Biochemist: The starting design is an antibody Fv: VH: QVQLVQSGAEVKKPGSSVKVSCKASGGSFSDFYYHWVRQAPGQGLEWMGEIVTLDGRTDYNQRFKGRVTITADESTSTAYMELSSLRSEDTAVYYCARLYTYAGYSASDIWGQGTLVTVSS VL: DIVMTQTPLSLSVTPGQPASISCRSSQSVEDEDGFILLHWYLQKPGQSPQLLIYELSNRFSGVPDRFSGSGSGTDFTLKISRVEAEDVGVYYCMQRLYLPYTFGQGTKLEIK

Its target is a putative redox protein, a regulator of disulfide bond formation, from Alphaproteobacteria: MSDGDTLDLRGLKCPLPVLRLRKHLRDLASGAKIRIETTDPLAVIDIPHFCQEAGHPLISNEAVDGGHAFVIEKA

Computed backbone of the complex, before any changes:
Amino acid sequence: MSDGDTLDLRGLKCPLPVLRLRKHLRDLASGAKIRIETTDPLAVIDIPHFCQEAGHPLISNEAVDGGHAFVIEKA
Amino acid sequence: QVQLVQSGAEVKKPGSSVKVSCKASGGSFSDFYYHWVRQAPGQGLEWMGEIVTLDGRTDYNQRFKGRVTITADESTSTAYMELSSLRSEDTAVYYCARLYTYAGYSASDIWGQGTLVTVSS
Amino acid sequence: DIVMTQTPLSLSVTPGQPASISCRSSQSVEDEDGFILLHWYLQKPGQSPQLLIYELSNRFSGVPDRFSGSGSGTDFTLKISRVEAEDVGVYYCMQRLYLPYTFGQGTKLEIK
Repeated sequence: MSDGDTLDLRGLKCPLPVLRLRKHLRDLASGAKIRIETTDPLAVIDIPHFCQEAGHPLISNEAVDGGHAFVIEKA
Repeated sequence: QVQLVQSGAEVKKPGSSVKVSCKASGGSFSDFYYHWVRQAPGQGLEWMGEIVTLDGRTDYNQRFKGRVTITADESTSTAYMELSSLRSEDTAVYYCARLYTYAGYSASDIWGQGTLVTVSS
Repeated sequence: DIVMTQTPLSLSVTPGQPASISCRSSQSVEDEDGFILLHWYLQKPGQSPQLLIYELSNRFSGVPDRFSGSGSGTDFTLKISRVEAEDVGVYYCMQRLYLPYTFGQGTKLEIK
């Protein structure tokens, strides 16, 4: 993953979606956005909580086929 | 401070079933994975399966081959594990646990006190 | 199933001396991005297991800094820099990357 426009996290169970999101956000410039796609039922809890704790704005949280898509802005 | 309180010890005959309860008290029940882990006398830990209370999805250790069923009841904040077709080797302490998943919101690792199930003829 | 093999199975240590417990997995417990979902638990006599180390090397809340975890590939180590009486019990490694999740067989630590 060289740049973080979209990150496919489908099929991953907690804690992996948060761990991978956190890693990839470290490589992004402030203000950059990343879209992630998840299927883990708890992602709708863990991803927003991580964003709040880490100070990264959560731009969107949208139900998609089989899970949820999130857009996060690197603070 | 959430506690996981399990039902009491049971003595069962081979071929029967047992259903162990695990009640979450002092905090939220929903929005977690609940795991079941057993420990035969003098032996190590064996993961049996898990449930996500948000939507009821389960995963099981195939070693039990359909003998284990894990359920959750949000209205009573209680998770259950039922083991059918009991054998003497199923004698063990059965633990429910809310295992660590993420350092932020889910930054806890909480185990019930264990439930001894004895299977004897 | 991923088999987790611990050595030694039993360890007798003089208070104040170091201890080292090995855990080997039958295959990698590292995900594609390099996260190692290898955890260490302690079960003190008569108690439920308690988490010591999560994700290879992170000490769980309240765990003294004399405990450390390390490793790579399939070989992992829990170290106790100076063993104290309260450290007695059985130590388990656990992998949580692939279903079914599996524990090592345990290492009993006793004070000599």

How does the antibody sit?

Structural biologist: The structures and binding changes here are computed predictions, not observations. H: and L: mark the heavy and light chains, target residues have no prefix, and each chain is numbered sequentially.

The heavy chain covers Pro41 and Leu42, pairs H:Glu50 and H:Asp59 with Lys13, and extends CDR-H3 to the helix carrying His49. CDR-L1 lies along another helix, from Leu16 to Lys23.

Biochemist: What happens in the first round, H:Tyr102→Gln + L:Phe35→Met?

Structural biologist: It scores below the start, which remains the incumbent. The tyrosine lay against Val18 and Phe50, the phenylalanine across Leu16, Leu19, Arg20 and Lys23. Losing these broad rings may cost packing, but the variant cannot be placed reliably.

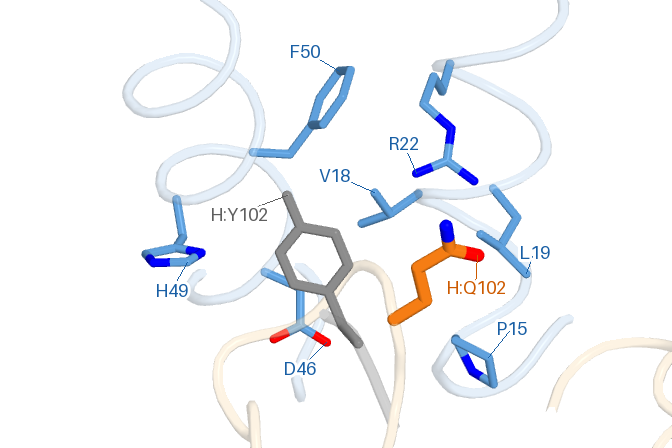
H:Tyr102→Gln, with the old side chain gray, the new one orange, and target residues including Val18, His49 and Phe50 blue. These views use one predicted model apiece and draw its polar contacts as dashes; the text goes by what most predictions agree on, which may be fewer bonds.

Biochemist: And L:Glu32→Asp + L:Leu37→Met?

Structural biologist: The modelled interface improves, making this the incumbent. L:Met37 keeps leucine's contact with Leu16 and also reaches Pro15, while either acid at L:32 only grazes Arg20. Flexible methionine plausibly suits this nonpolar patch, though the changes aren't tested separately.

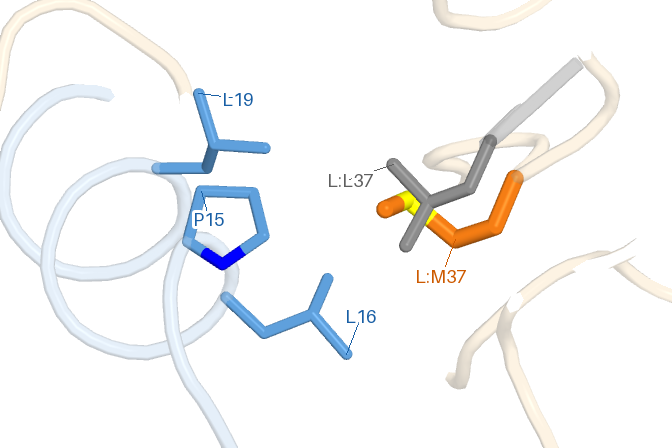
L:Leu37→Met beside Pro15, Leu16 and Leu19.

Biochemist: What about H:Asp31→Asn + H:Tyr33→Arg + H:Tyr105→Arg?

Structural biologist: That is a better predicted binder, and all three carry forward. H:Arg33 turns a hydrogen bond with Asp40 into a salt bridge and still rests against Leu42, despite the positive Lys13 close by. H:Arg105 trades packing on Ile45 for a salt bridge with Glu53, while H:Asn31 touches Ile45 as aspartate did.

Nearby, H:Tyr102 and H:Ala103 meet His49, and the alanine's backbone bonds to Asp46, although contacts with Cys14 and Val18 go. Matching the target's acids probably helps, but no single change can be credited.

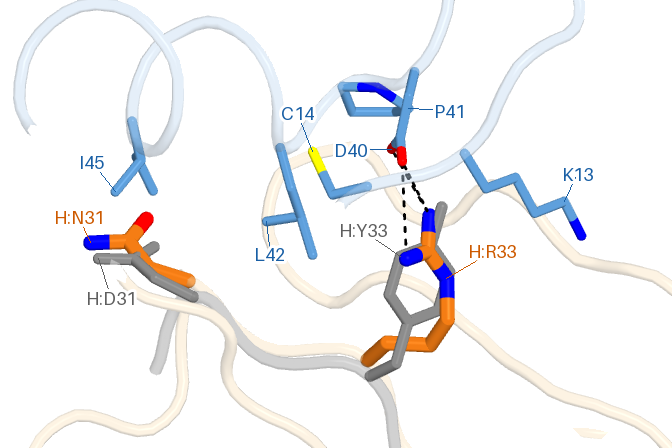
H:Tyr33→Arg + H:Asp31→Asn with Lys13, Asp40, Leu42 and Ile45.

Biochemist: How does H:Arg33→Glu + H:Asp55→His + H:Arg57→Val fare?

Structural biologist: It scores far below the incumbent. H:Asp55 and H:Arg57 leaned on Pro41, with the arginine also hydrogen-bonding to Thr39's backbone. No dependable structure emerges, but replacing Asp40's positive partner with another acid could turn attraction into repulsion.

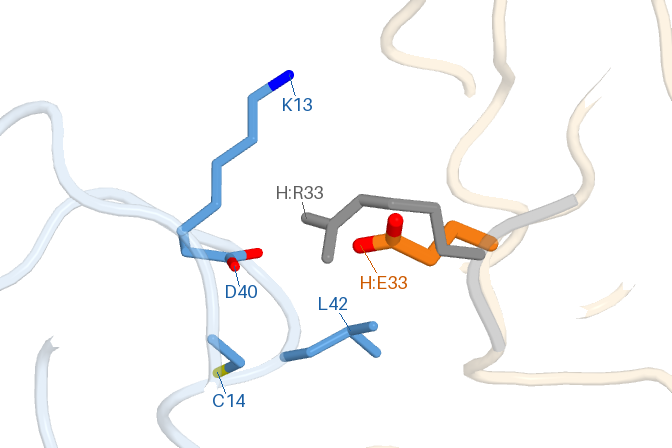
H:Arg33→Glu overlaid on the earlier pose, near Lys13, Asp40 and Leu42.

Biochemist: And H:Thr101→Tyr + L:Phe35→Trp?

Structural biologist: The modelled interaction gets much weaker. Threonine touched Pro15, whereas tyrosine finds no steady partner. Tryptophan keeps Leu16 and Leu19 but loses Arg20 and Lys23, and H:Ala103 leaves His49. These larger side chains seem to fit less closely, and neither is kept.

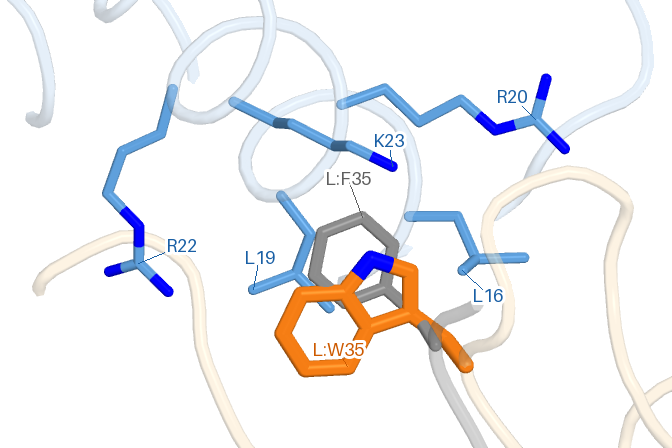
L:Phe35→Trp with Leu16, Leu19, Arg20 and Lys23.

Biochemist: What does H:Arg57→Lys + H:Ala103→Ser do?

Structural biologist: Predicted binding is about the same, so the incumbent stays. Lysine retains Pro41 but drops the bond to Thr39. Serine loses alanine's contacts with Asp46, His49 and Phe50, H:Tyr102 leaves His49, and H:Gly104 loses its backbone bond to Asp46. However, H:Arg105 switches from Glu53 to Asp46 and settles against Ile45 and His49, which may compensate.

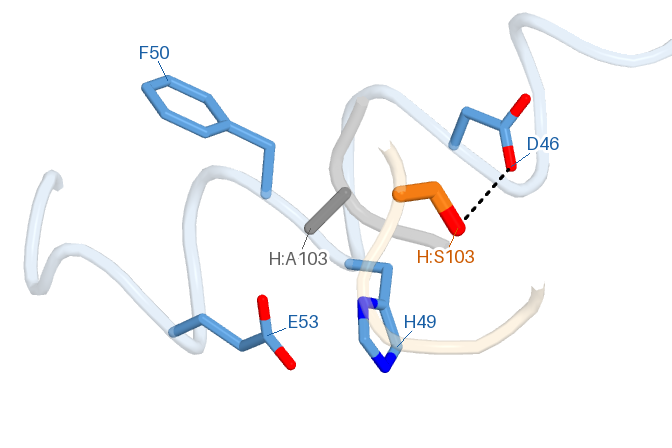
H:Ala103→Ser with Asp46, His49, Phe50 and Glu53.

Biochemist: What about H:Leu54→Phe + H:Gly104→Arg?

Structural biologist: It is a far poorer predicted binder. The antibody shifts: H:54 moves from Pro41 and Leu42 to Asp27, Leu28 and Ala29, and H:Arg104 merely brushes Asp8, without glycine's bond to Asp46. The original arrangement may have no room for the added bulk.

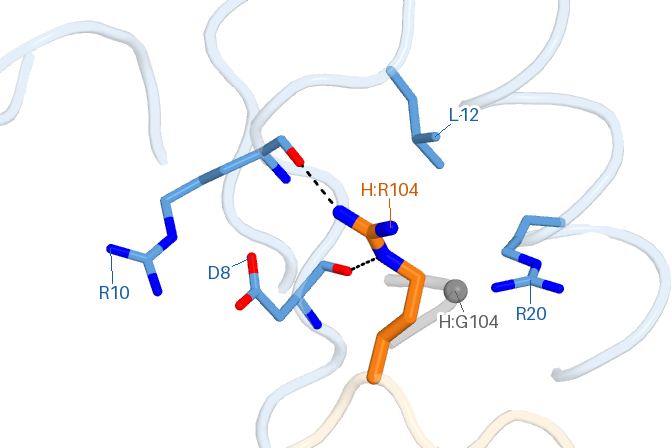
H:Gly104→Arg near Asp8, Arg10, Leu12 and Arg20, with the old binder overlaid on the new pose.

Biochemist: And L:Asp33→Thr + L:Leu99→Tyr?

Structural biologist: The modelled interface deteriorates sharply. Neutral threonine keeps the backbone hydrogen bond with Lys23 but loses the salt bridge to Arg20. Tyrosine presses against Lys13, which leucine hardly reached, and the bridge from H:Glu50 to that lysine disappears, as does the bond to Thr39. The lost charge pairs probably outweigh H:Tyr102's added contacts with Pro15 and Val18.

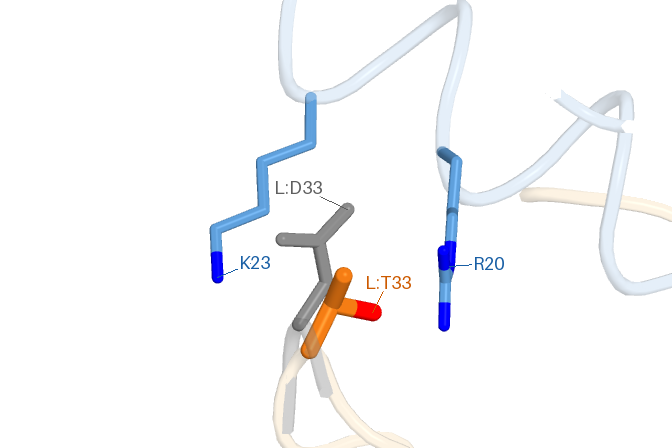
L:Asp33→Thr beside Arg20 and Lys23.

Biochemist: How about H:Glu50→Leu + H:Gly104→Val?

Structural biologist: It is predicted to bind far worse, and its placement is uncertain. Leucine cannot replace glutamate's salt bridge with Lys13, and branched valine may disturb the loop where glycine's backbone met Asp46.

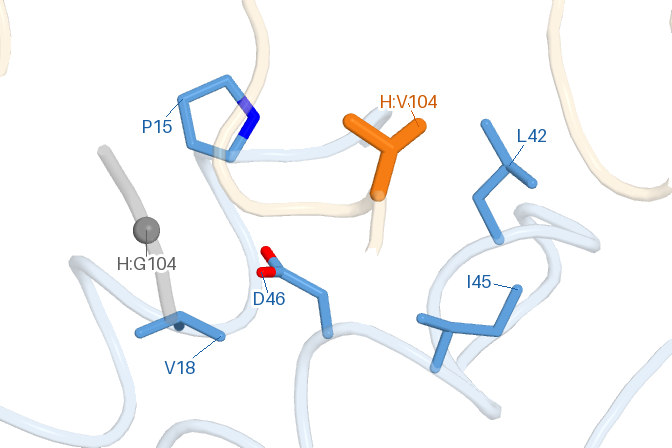
H:Gly104→Val overlaid on the earlier pose, near Pro15, Ile45 and Asp46.

Biochemist: What comes of H:Glu50→Gln + H:Asp55→Glu + H:Tyr100→Leu?

Structural biologist: This round scores far below the incumbent, with no trustworthy pose. Glutamine has glutamate's size but lacks the charge that paired with Lys13. That is one suspect, but the side chain beside Pro41 also lengthens, and H:Tyr100, though barely reaching His49, might support its loop.

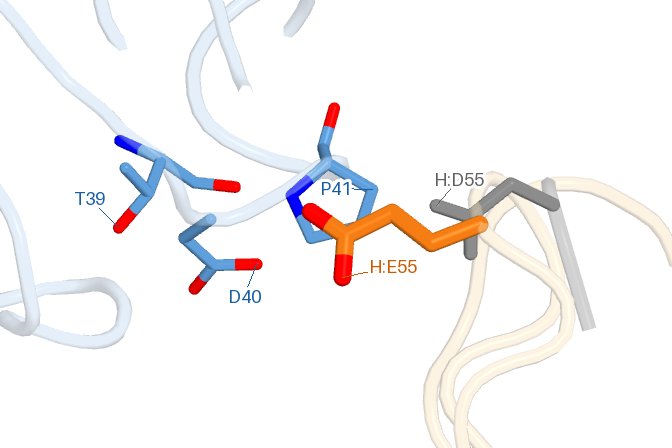
H:Asp55→Glu overlaid on the earlier pose, beside Thr39, Asp40 and Pro41.

Biochemist: And L:Asp33→Asn + L:Leu99→His?

Structural biologist: The result is a much poorer predicted binder. Its contacts are unresolved, but asparagine removes the charge facing Arg20, as threonine did. Both rounds also alter L:99 near Lys13, so the aspartate's importance remains an inference.

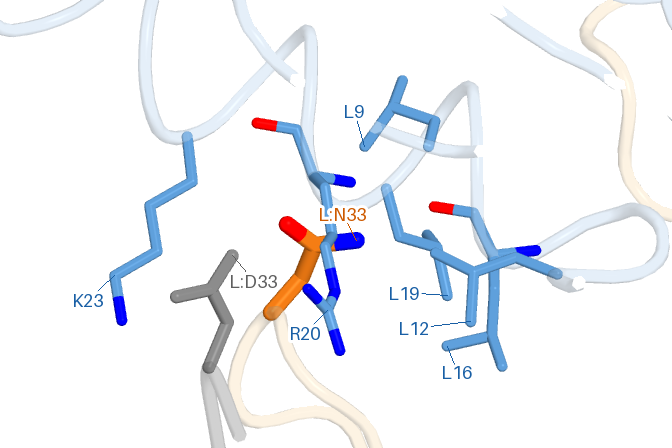
L:Asp33→Asn overlaid on the earlier pose, near Leu16, Arg20 and Lys23.

Biochemist: What about H:Glu50→Arg + H:Tyr102→Arg?

Structural biologist: The modelled interaction gets far weaker. A positive side chain replaces an acidic partner of Lys13, and the ring against His49 is removed. Repulsion and lost packing are plausible, although there is no reliable complex to inspect.

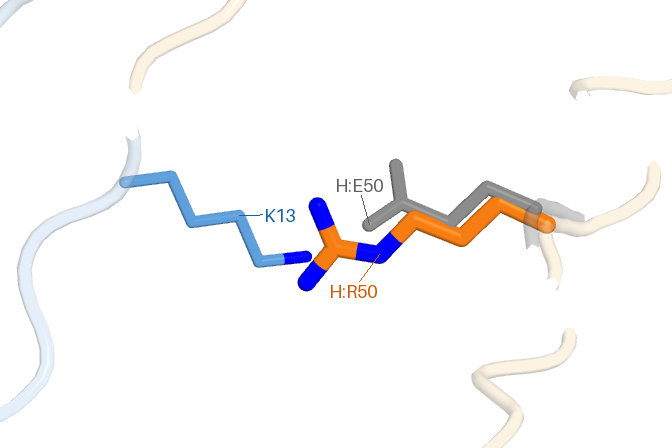
H:Glu50→Arg overlaid on the earlier pose, beside Lys13.

Biochemist: How does H:Asp55→Ser + L:Leu97→Val compare?

Structural biologist: It scores far below the incumbent and finds no convincing placement. H:Asp55 rested on Pro41, while L:Leu97 only skimmed Leu16. Those modest contacts don't explain so large a drop.

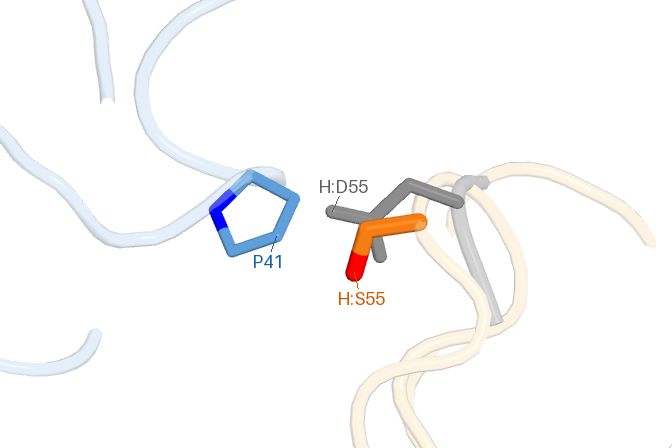
H:Asp55→Ser overlaid on the earlier pose, beside Pro41.

Biochemist: And L:Asp32→Gly + L:Leu99→Ile?

Structural biologist: It scores about level with the incumbent, which stays. Before and after, L:32 scarcely touches Arg20 and L:99 scarcely touches Lys13. The acid at L:32 appears dispensable, and exchanging similar nonpolar residues at L:99 adds no evident interaction.

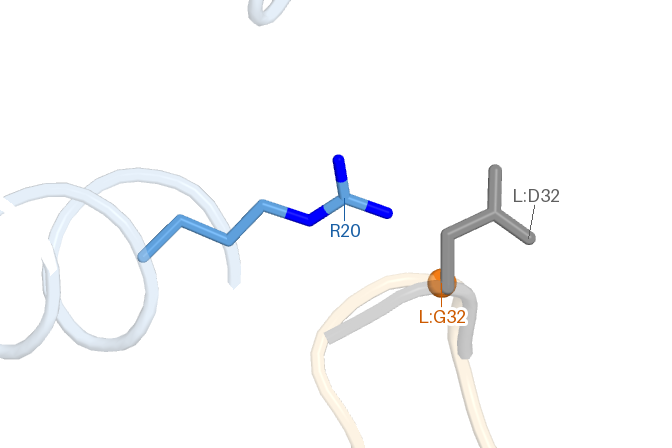
L:Asp32→Gly near Arg20.

Biochemist: What does H:Arg57→Ser + L:Leu99→Glu do?

Structural biologist: It is predicted to bind better and becomes the incumbent. L:Glu99 turns a marginal contact into a salt bridge with Lys13. Serine gives up the bond to Thr39 and most of the contact with Pro41, but also removes a positive charge from the lysine's neighbourhood. Both changes may therefore make the site more welcoming to Lys13.

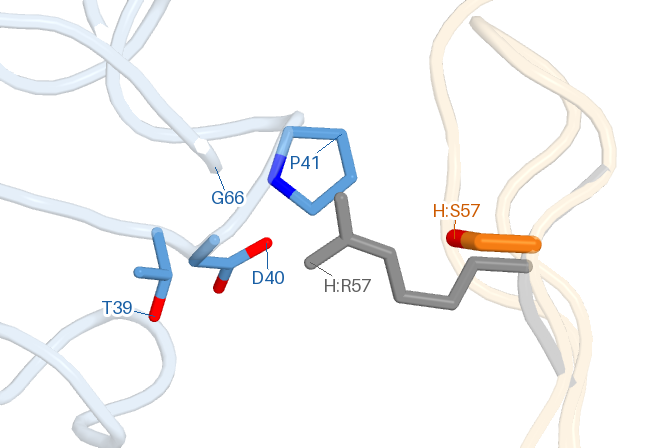
H:Arg57→Ser with Thr39, Asp40, Pro41 and Gly66.

Biochemist: And H:Glu50→Arg + H:Leu54→Gly + H:Gly104→Leu?

Structural biologist: The modelled interface deteriorates greatly, so the incumbent stands. The changes reverse a charge facing Lys13, remove the side chain covering Pro41 and Leu42, and add bulk near Asp46. Any could contribute, and the new pose is too uncertain to say more.

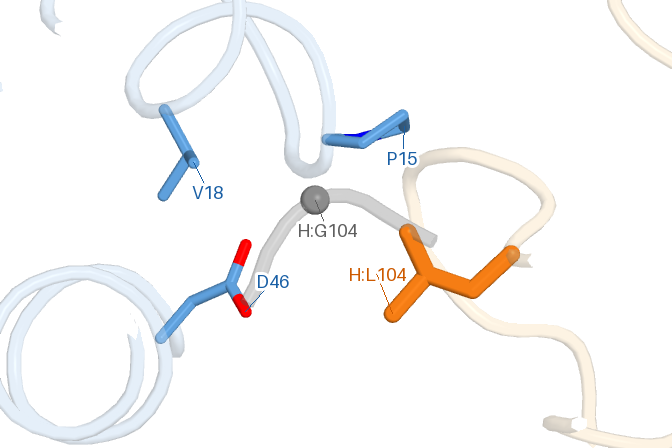
H:Gly104→Leu overlaid on the earlier pose, near Pro15, Val18 and Asp46.

Biochemist: Which design is best overall?

Structural biologist: This one, which scores far above the start and has a confidently predicted interface: VH: QVQLVQSGAEVKKPGSSVKVSCKASGGSFSNFRYHWVRQAPGQGLEWMGEIVTLDGSTDYNQRFKGRVTITADESTSTAYMELSSLRSEDTAVYYCARLYTYAGRSASDIWGQGTLVTVSS VL: DIVMTQTPLSLSVTPGQPASISCRSSQSVEDDDGFIMLHWYLQKPGQSPQLLIYELSNRFSGVPDRFSGSGSGTDFTLKISRVEAEDVGVYYCMQRLYEPYTFGQGTKLEIK

It carries H:Asp31→Asn + H:Tyr33→Arg + H:Arg57→Ser + H:Tyr105→Arg + L:Glu32→Asp + L:Leu37→Met + L:Leu99→Glu.

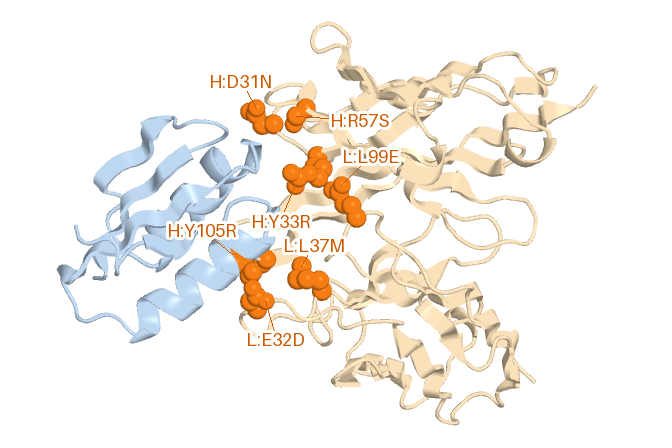
The final complex, with the target pale blue, the binder pale orange, and side chains that differ from the start as orange spheres.

Biochemist: So what does this target want from a binder?

Structural biologist: The predictions favor matching charges locally: acids at H:50, H:59 and L:99 around Lys13, aspartates at L:31 and L:33 for Arg20, and arginines at H:33 and H:105 for Asp40 and Glu53. They also favor nonpolar cover, with H:Val52 and H:Leu54 on Pro41 and Leu42, L:Met37 on Pro15 and Leu16, L:Phe35 on Leu19, and H:Tyr102 on His49. Small residues at H:101, H:103 and H:104 appear to let the loop hydrogen-bond to Asp46.

They argue against removing the acid at H:50 or L:33, reversing the charge at H:33, replacing H:Asp55 or those aromatic rings, and enlarging H:Gly104. Since every round combines changes, each of these preferences is an inference.